# Minibinder design against segregation and condensation protein B

Target, bacterial segregation and condensation protein B: MERVFLKKAIESILFVSQKPVSIRDLHKVFSDVDLEEITGCLEELIREWRDLDRGFSIYEVGGGYQFRTCPSYSDFIARFKEIKPFKLSRAALEVLAIVAYRQPITRLEIDYIRGVDSSGVIGVLLDKRLIEIKGRKEVVGRPFLYGTTQEFLEVFGLRSLEDLPTLKEIEEIDRELKLISGD

Starting binder: MTKEELEKLYKLLIEKFKDDEEILDIIRDIYNEGMSKGDYAAAYRRFKYYTFFAAFVYRKERRRRQ

Predicted complex (target, then binder):
């Protein structure tokens, strides 16, 4: 299969797909093409779309690849589609943040960090598939341990959990706080 | 965490996020609740995990494929 034809075929699959497409997914379609060649074509496509500087591009999300619109145009797209703003309550967003950074974590540990009961909010996040039960903690009561899902990565456009803002940014603020209060 | 330390952290966060009204509202809510309850350590923990993640999340949600 010629490389130009393969690149256009990959691009077409990404265009019609509702979910991120992995290298493995592409290999199932192009079973006679080496994984290295599929990966190389995809890397070229990513670079080419980035360099075109268009309204949408190819992004790595949740261990796969997907066309997404550039953030600069999101307000116009929301108006066109009449999409309501992101719907998580502030409490739900706070619990989600704690789970994202501290997973695997129990409800009581979440409650401790927040200073309030989180049981209802955990239910909402489970219903939205943003978190899931990863197992049970081996202590008295064997409470559930929560963590983020594949859907979490897709909803927030993350390649993996390594894309989360690091706590080092918070540590810089802690250092500034100590300098100001260090008298 | 003292009251004075929390006040200083609050001022730093307000300045850092001055152009983002949704995040400013979150910062104000955490601060006011911490001051009302006298639980300055809880306010600090909430600033640590919530504020920066919320800023990140609001920026990222506009990238979702339509």
């Amino acid at each position: 299969m010629e490389r130009v034809f393969l690149k256009k075929a990959i691009e077409s699959i990404l265009f019609v797909s509702q979910k991120p497409v992995s290298i493995r997914d592409l290999h199932k379609v192009f079973s006679d093409v080496d994984l290295e060649e599929i990966t190389g074509c995809l890397e070229e496509l990513i670079r080419e779309w980035r360099d075109l500087d268009r309204g949408f591009s190819i992004y790595e999300v949740g261990g796969g690849y997907q066309f997404r619109t550039c953030p600069s145009y999101s307000d116009f797209i929301a108006r066109f589609k009449e999409i309501k703003p992101f719907k998580l309550s502030r409490a739900a967003l706070e619990v989600l943040a704690i789970v994202a950074y501290r997973q695997p974590i129990t409800r009581l540990e979440i409650d401790y960090i927040r200073g309030v009961d989180s049981s209802g909010v955990i239910g909402v996040l489970l219903d939205k598939r943003l978190i899931e039960i990863k197992g049970r903690k081996e202590v008295v009561g064997r409470p559930f341990l929560y963590g983020t899902t594949q859907e979490f990565l897709e909803v927030f456009g993350l390649r993996s959990l390594e894309d989360l803002p690091t706590l080092k940014e918070i540590e810089e603020i802690d250092r500034e706080l100590k300098l100001i209060s260090g008298d | 965490m003292t009251k004075e330390e929390l006040e200083k952290l609050y001022k730093l966060l307000i300045e850092k996020f001055k152009d983002d009204e949704e995040i400013l509202d979150i910062i104000r809510d955490i601060y006011n609740e911490g001051m009302s309850k006298g639980d300055y350590a809880a306010a600090y923990r909430r600033f640590k995990y919530y504020t920066f993640f919320a800023a990140f999340v609001y920026r990222k949600e506009r990238r979702r494929r339509q």

All structures and outcomes here are computed predictions, and none comes from a laboratory measurement.

## Helix 3 and the binder's C-terminal end

Round 1 tests R46F+F53V, and predicted affinity falls sharply. In the starting design, the first incumbent, binder R46 forms a salt bridge with target E94, while binder F53 nestles among target L93, L96, A97, Y101, F152 and L164. The variant has no reliable placement. Losing either the charge pair or the large ring could be responsible.

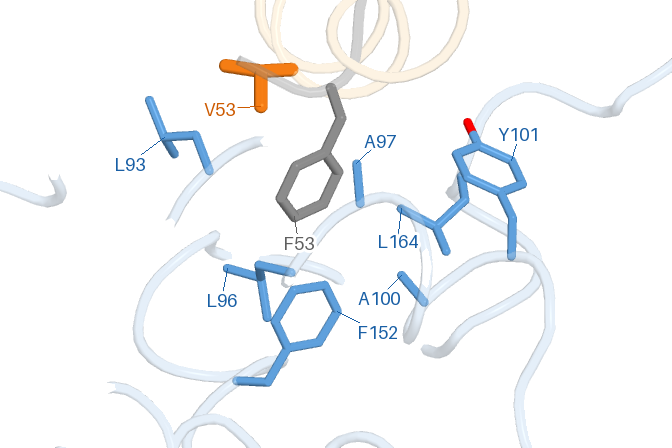
F53V near target L93, A97, Y101 and F152, with the old side chain gray, the new one orange and target residues blue. In every panel, a dashed line is a polar contact in that particular model; the text goes by what most predictions agree on, which may be fewer bonds.

Round 2, R65Y, leaves predicted affinity about level. The arginine hydrogen-bonds to the backbone of target S17, whereas the tyrosine makes backbone hydrogen bonds with target T69 and rests against S74, I77 and I83. The tail seems to swap one set of contacts for an equivalent one, and the incumbent stays.

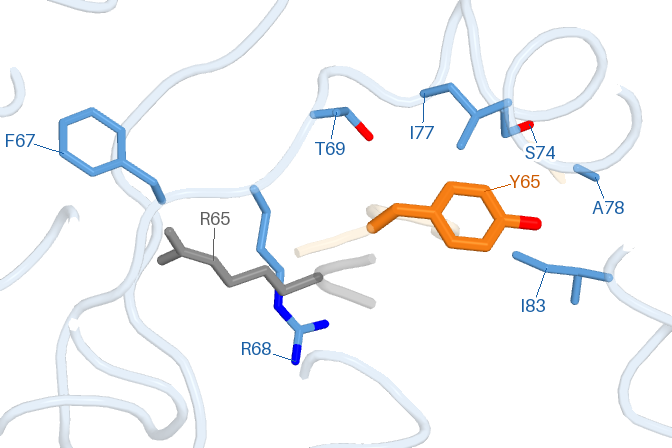
R65Y near target T69, S74, I77 and I83.

In round 3, R46N+R62N comes out far behind in the prediction. No dependable pose emerges. Binder R62 only grazes target S74 in the incumbent, so suspicion rests on position 46, where a short, neutral asparagine cannot reproduce the salt bridge to target E94.

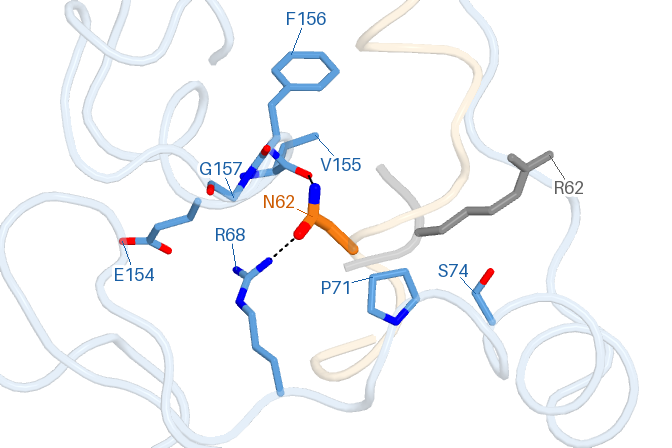
R62N near target R68, P71 and S74.

With F56Y+V57F in round 4, predicted affinity falls steeply. In the incumbent, binder F56 lies against target L158 and P165, and binder V57 against target L93 and F156. The variant's placement is uncertain. A hydroxyl may be unwelcome on this nonpolar patch, or a ring may be too bulky at position 57.

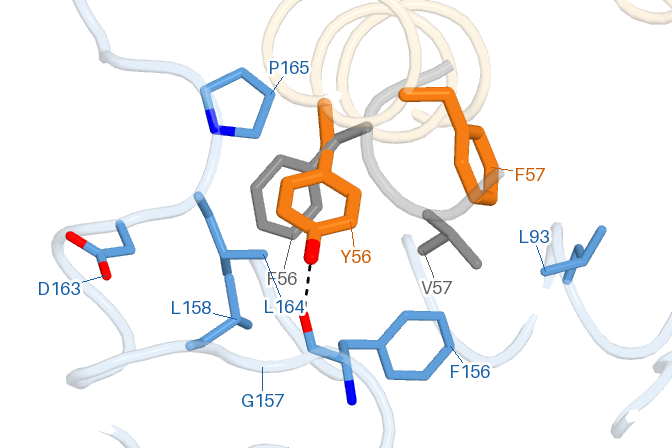
F56Y+V57F near target L93, F156, L158 and P165.

## The central face of helix 3

Round 5 introduces Y44R+F53L, which comes out behind in the prediction. Arginine at 44 turns a hydrogen bond with target D174 into a salt bridge, but leucine at 53 retains only target A97 from the phenylalanine's pocket, and the binder shifts. The poorer filling of that pocket is the likelier cause.

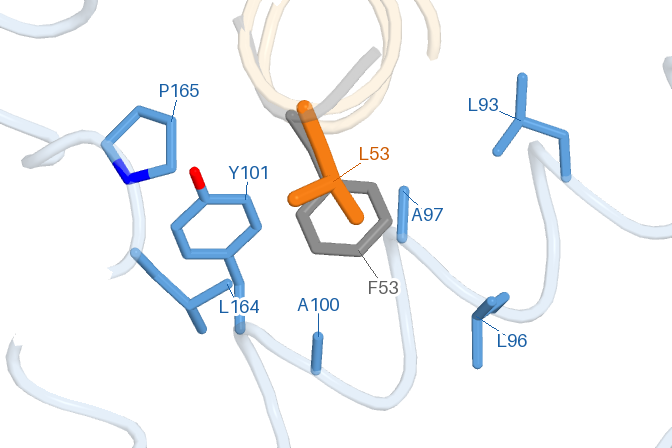
F53L near target L93, L96, A97 and Y101.

Predicted affinity also falls in round 6, with F53L+R62H. The histidine finds new contacts with target Y59, R68, T69 and P71. The leucine touches target L93 and A97 but misses Y101, F152 and the rest of the pocket. Added contacts at the periphery apparently cannot make up for a smaller central side chain.

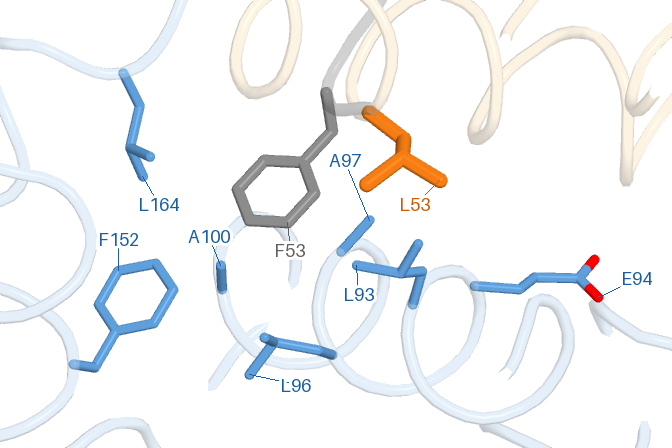
F53L near target L93, A97, F152 and L164.

Round 7, D29Q+Y49E, ends far behind in the prediction. In the incumbent, binder D29 on helix 2 pairs with target R90, and binder Y49 lies against target Y101, R102, I113 and L167, hydrogen-bonding to R102. The variant cannot be placed reliably. It both removes a salt bridge and puts a charge on a largely nonpolar surface, and either could be costly.

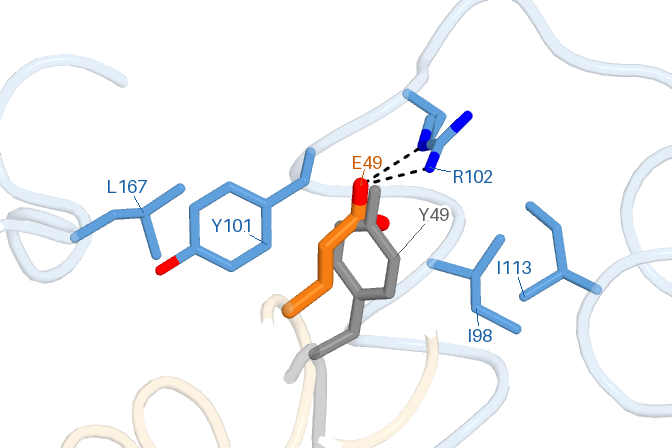
Y49E near target Y101, R102, I113 and L167.

Round 8 makes the replacement F56W, and predicted affinity rises. Tryptophan keeps the contacts with target L158 and P165 and extends to F156, suggesting that this patch rewards a broader ring. Elsewhere, binder K48 gains a salt bridge with target D174. This variant becomes the incumbent.

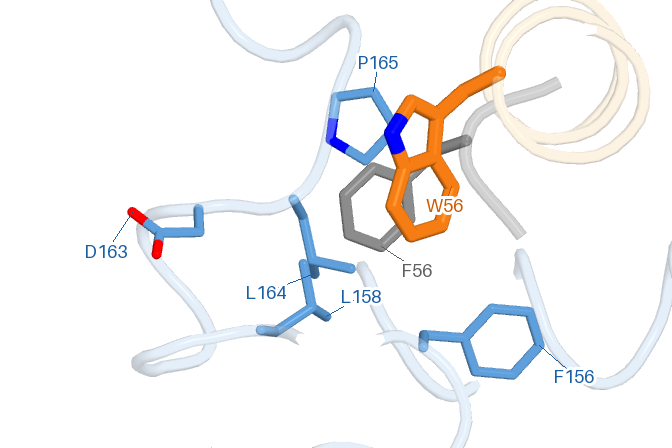
F56W near target F156, L158 and P165.

In round 9, Y44K+T51V comes out ahead in the prediction and is carried forward. Lysine replaces the tyrosine's hydrogen bond to target D174 with a salt bridge, while binder K48 loses its own. Position 51 has no steady target contact as either residue, though valine might help the binder's internal packing. Neither replacement can be credited alone, and a similar bridge appears in round 5 without an overall gain.

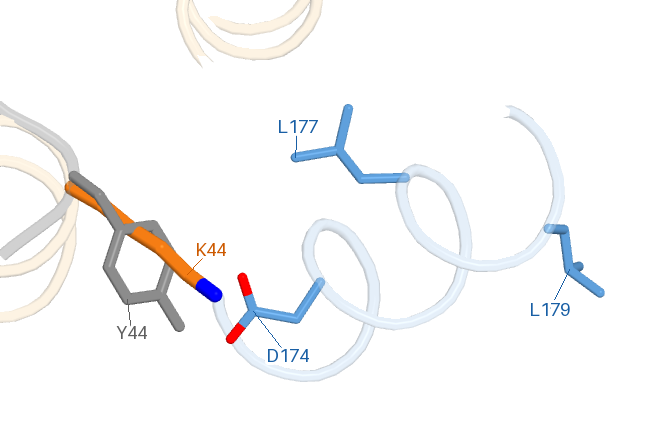
Y44K near target D174 and L177.

## Helix 2 and the adjoining face of helix 3

Predicted affinity hardly moves with I23V in round 10. Neither side chain at this helix 2 position makes lasting contact with the target, which probably explains why a methyl group can be spared. The incumbent is retained.

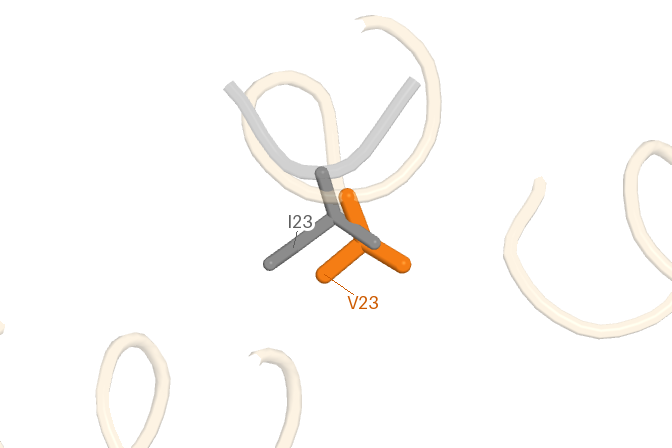
I23V, with no target residue close enough to be drawn.

Round 11, Y50F, comes out even in the prediction and is not adopted. Phenylalanine gives up the hydrogen bond to the backbone of target R90 but still lies against R90, L93 and E94. The ring therefore seems to matter more than its hydroxyl.

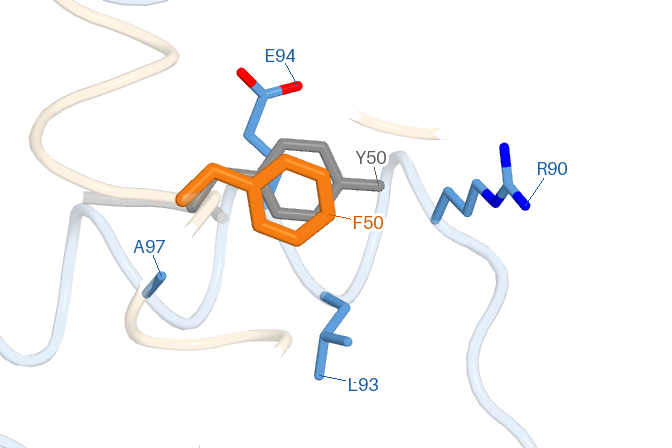
Y50F near target R90, L93 and E94.

For A42R+F53L in round 12, predicted affinity falls a long way. The arginine reaches target I113 and G115 and hydrogen-bonds to the backbone of Y112, while binder R45 loses its backbone bonds there, as though displaced. Leucine at 53 picks up target P165 but lets go of L93, F152 and L164. Competition between the arginines may compound an underfilled pocket.

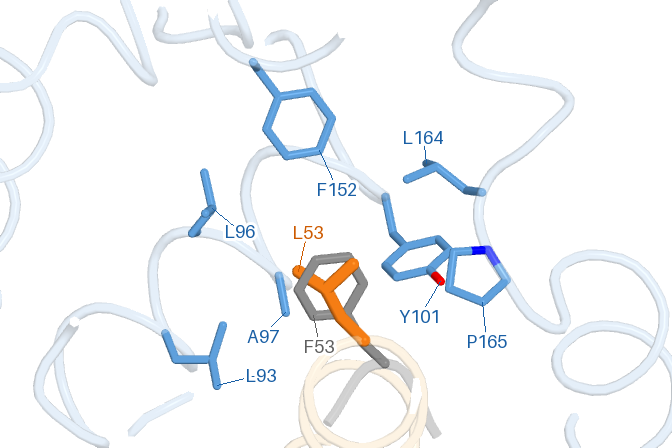
F53L near target L93, A97, Y101 and P165.

Round 13 pairs R46Y+R63V and lands far behind in the prediction. The variant has no trustworthy pose. Binder R63 has no steady target contact in this incumbent, which points again to R46. Its pairing with target E94 appears worth the like charge of nearby target R114, although position 46 is never changed alone.

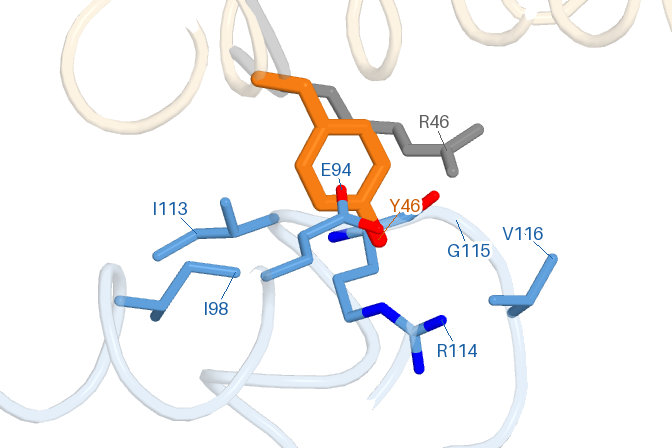
R46Y near target E94, I113 and R114, with the variant laid onto the earlier design's pose.

## Helix 1 and the aromatic residues of helix 3

Round 14 tests L9Y+F47Y, with predicted affinity essentially unchanged. Where leucine 9 only brushes the target, tyrosine lies against target I173, D174 and L177 and hydrogen-bonds to D174. Position 47 stays marginal to target I170. Small losses at binder K8 and R45 may offset the gain, but the contacts give no clear explanation. The incumbent stays.

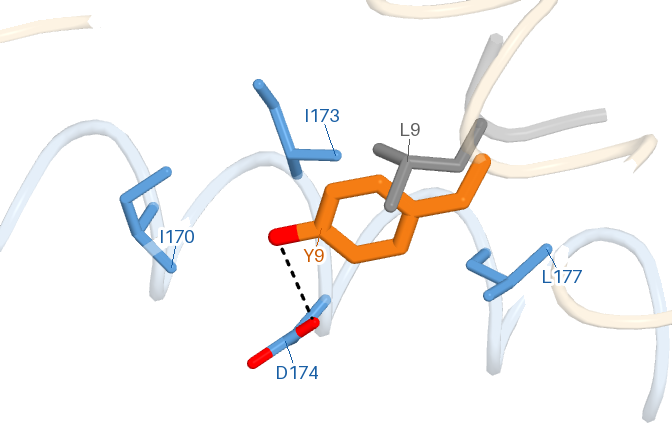
L9Y near target I173, D174 and L177.

In round 15, F53V+W56Y brings a large fall in predicted affinity. The variant lacks a dependable placement. Valine is much smaller than the ring it replaces in the pocket by target A97, and tyrosine offers target F156, L158, L164 and P165 less surface than tryptophan. Both could contribute, and each also appears in an earlier pair that falls sharply.

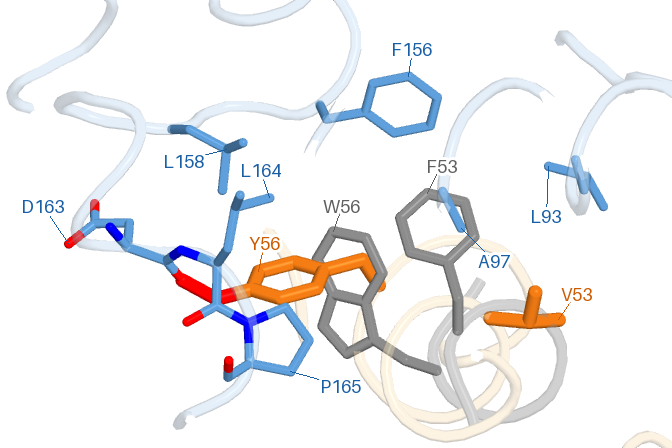
F53V+W56Y near target L93, A97, F156, L158 and P165.

L9I+F52L, in round 16, comes out behind in the prediction. Isoleucine at 9 settles against target L177 and I180. Leucine at 52 keeps target I170 and gains P165 but loses E169 and I173, and the bridge from binder K44 to target D174 disappears. The ring at 52 may help seat the binder against this target helix.

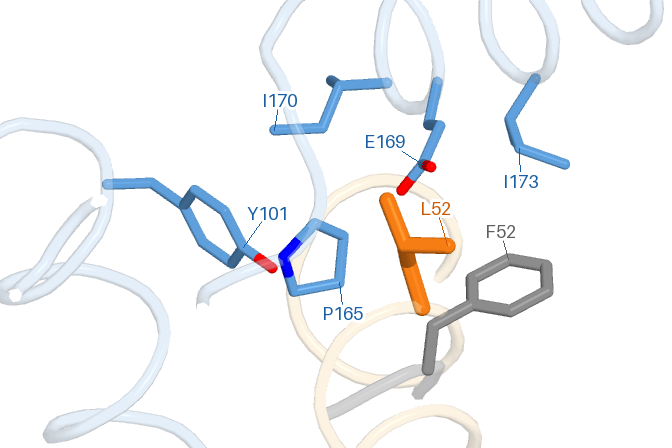
F52L near target P165, E169, I170 and I173.

Round 17 brings L13I+Y50E, and predicted affinity falls heavily. No reliable pose is found. Binder L13 only skims target I173 in the incumbent, whereas glutamate at 50 removes the ring from target L93 and would put a negative charge beside target E94. Given that phenylalanine is tolerated there, the glutamate is the more plausible cause.

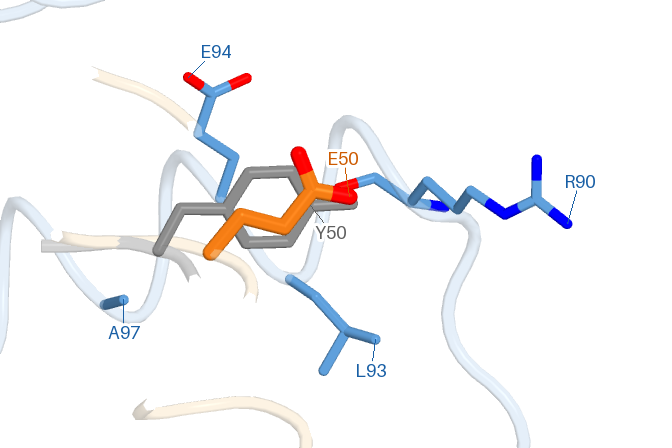
Y50E near target R90, L93 and E94.

With E5F+L12K in round 18, predicted affinity rises. Both original helix 1 residues make only glancing contact with the target. Phenylalanine at 5 now rests on target D174, L177 and K178, while lysine at 12 lies along target I173 and L177 and forms a salt bridge with E176. This mix of packing and charge pairing plausibly suits a helix with both nonpolar and acidic side chains, though the two effects are not separated. The variant becomes the incumbent.

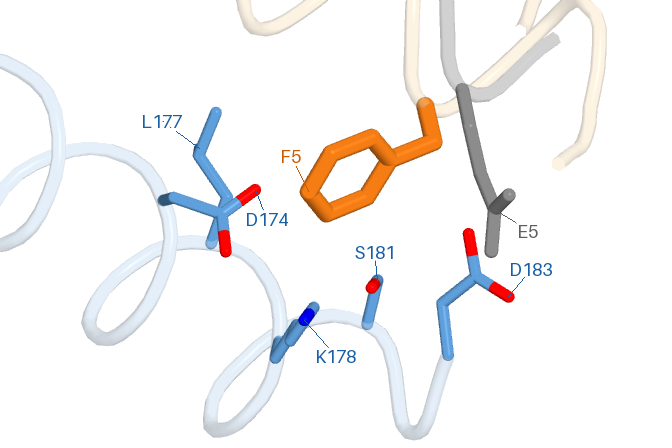
E5F near target D174, L177 and K178.

## The complete interface

The best design overall is that of round 18. It carries E5F+L12K+Y44K+T51V+F56W and comes out far ahead of the start in the prediction, with a confidently modelled interface.

Final binder: MTKEFLEKLYKKLIEKFKDDEEILDIIRDIYNEGMSKGDYAAAKRRFKYYVFFAAWVYRKERRRRQ

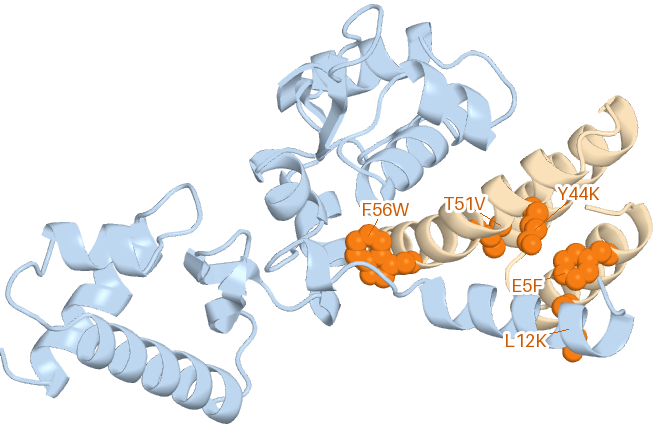
The whole final complex, with the target pale blue, the binder pale orange and side chains that differ from the start as orange spheres.

The predictions favor a binder whose helix 3 presents large aromatic side chains to the target's nonpolar surface. Binder F53 fills the pocket of target L93, A97, Y101 and F152, and tryptophan at 56 covers target F156, L158 and P165, the only gain traced to a single replacement. Around them, binder Y49 meets target Y101 and I113, F52 meets target I170, and tyrosine or phenylalanine at 50 meets target L93, as does the compact V57.

At the edges, the predictions favor complementary charge: binder R46 with target E94, binder D25 and D29 with target R90, and binder K12, K16, K44 and K48 with target E176, E169, D174 and E171, respectively. A ring at binder position 5 adds packing on target L177.

On the evidence of paired replacements, the predictions disfavor smaller aliphatic residues at binder 52 or 53, glutamate at 49 or 50, tyrosine at 56, and loss of the arginine at 46. A ring at 57 and an arginine at 42 are also suspect. New contacts at the binder's C-terminal end bring no evident gain in predicted affinity.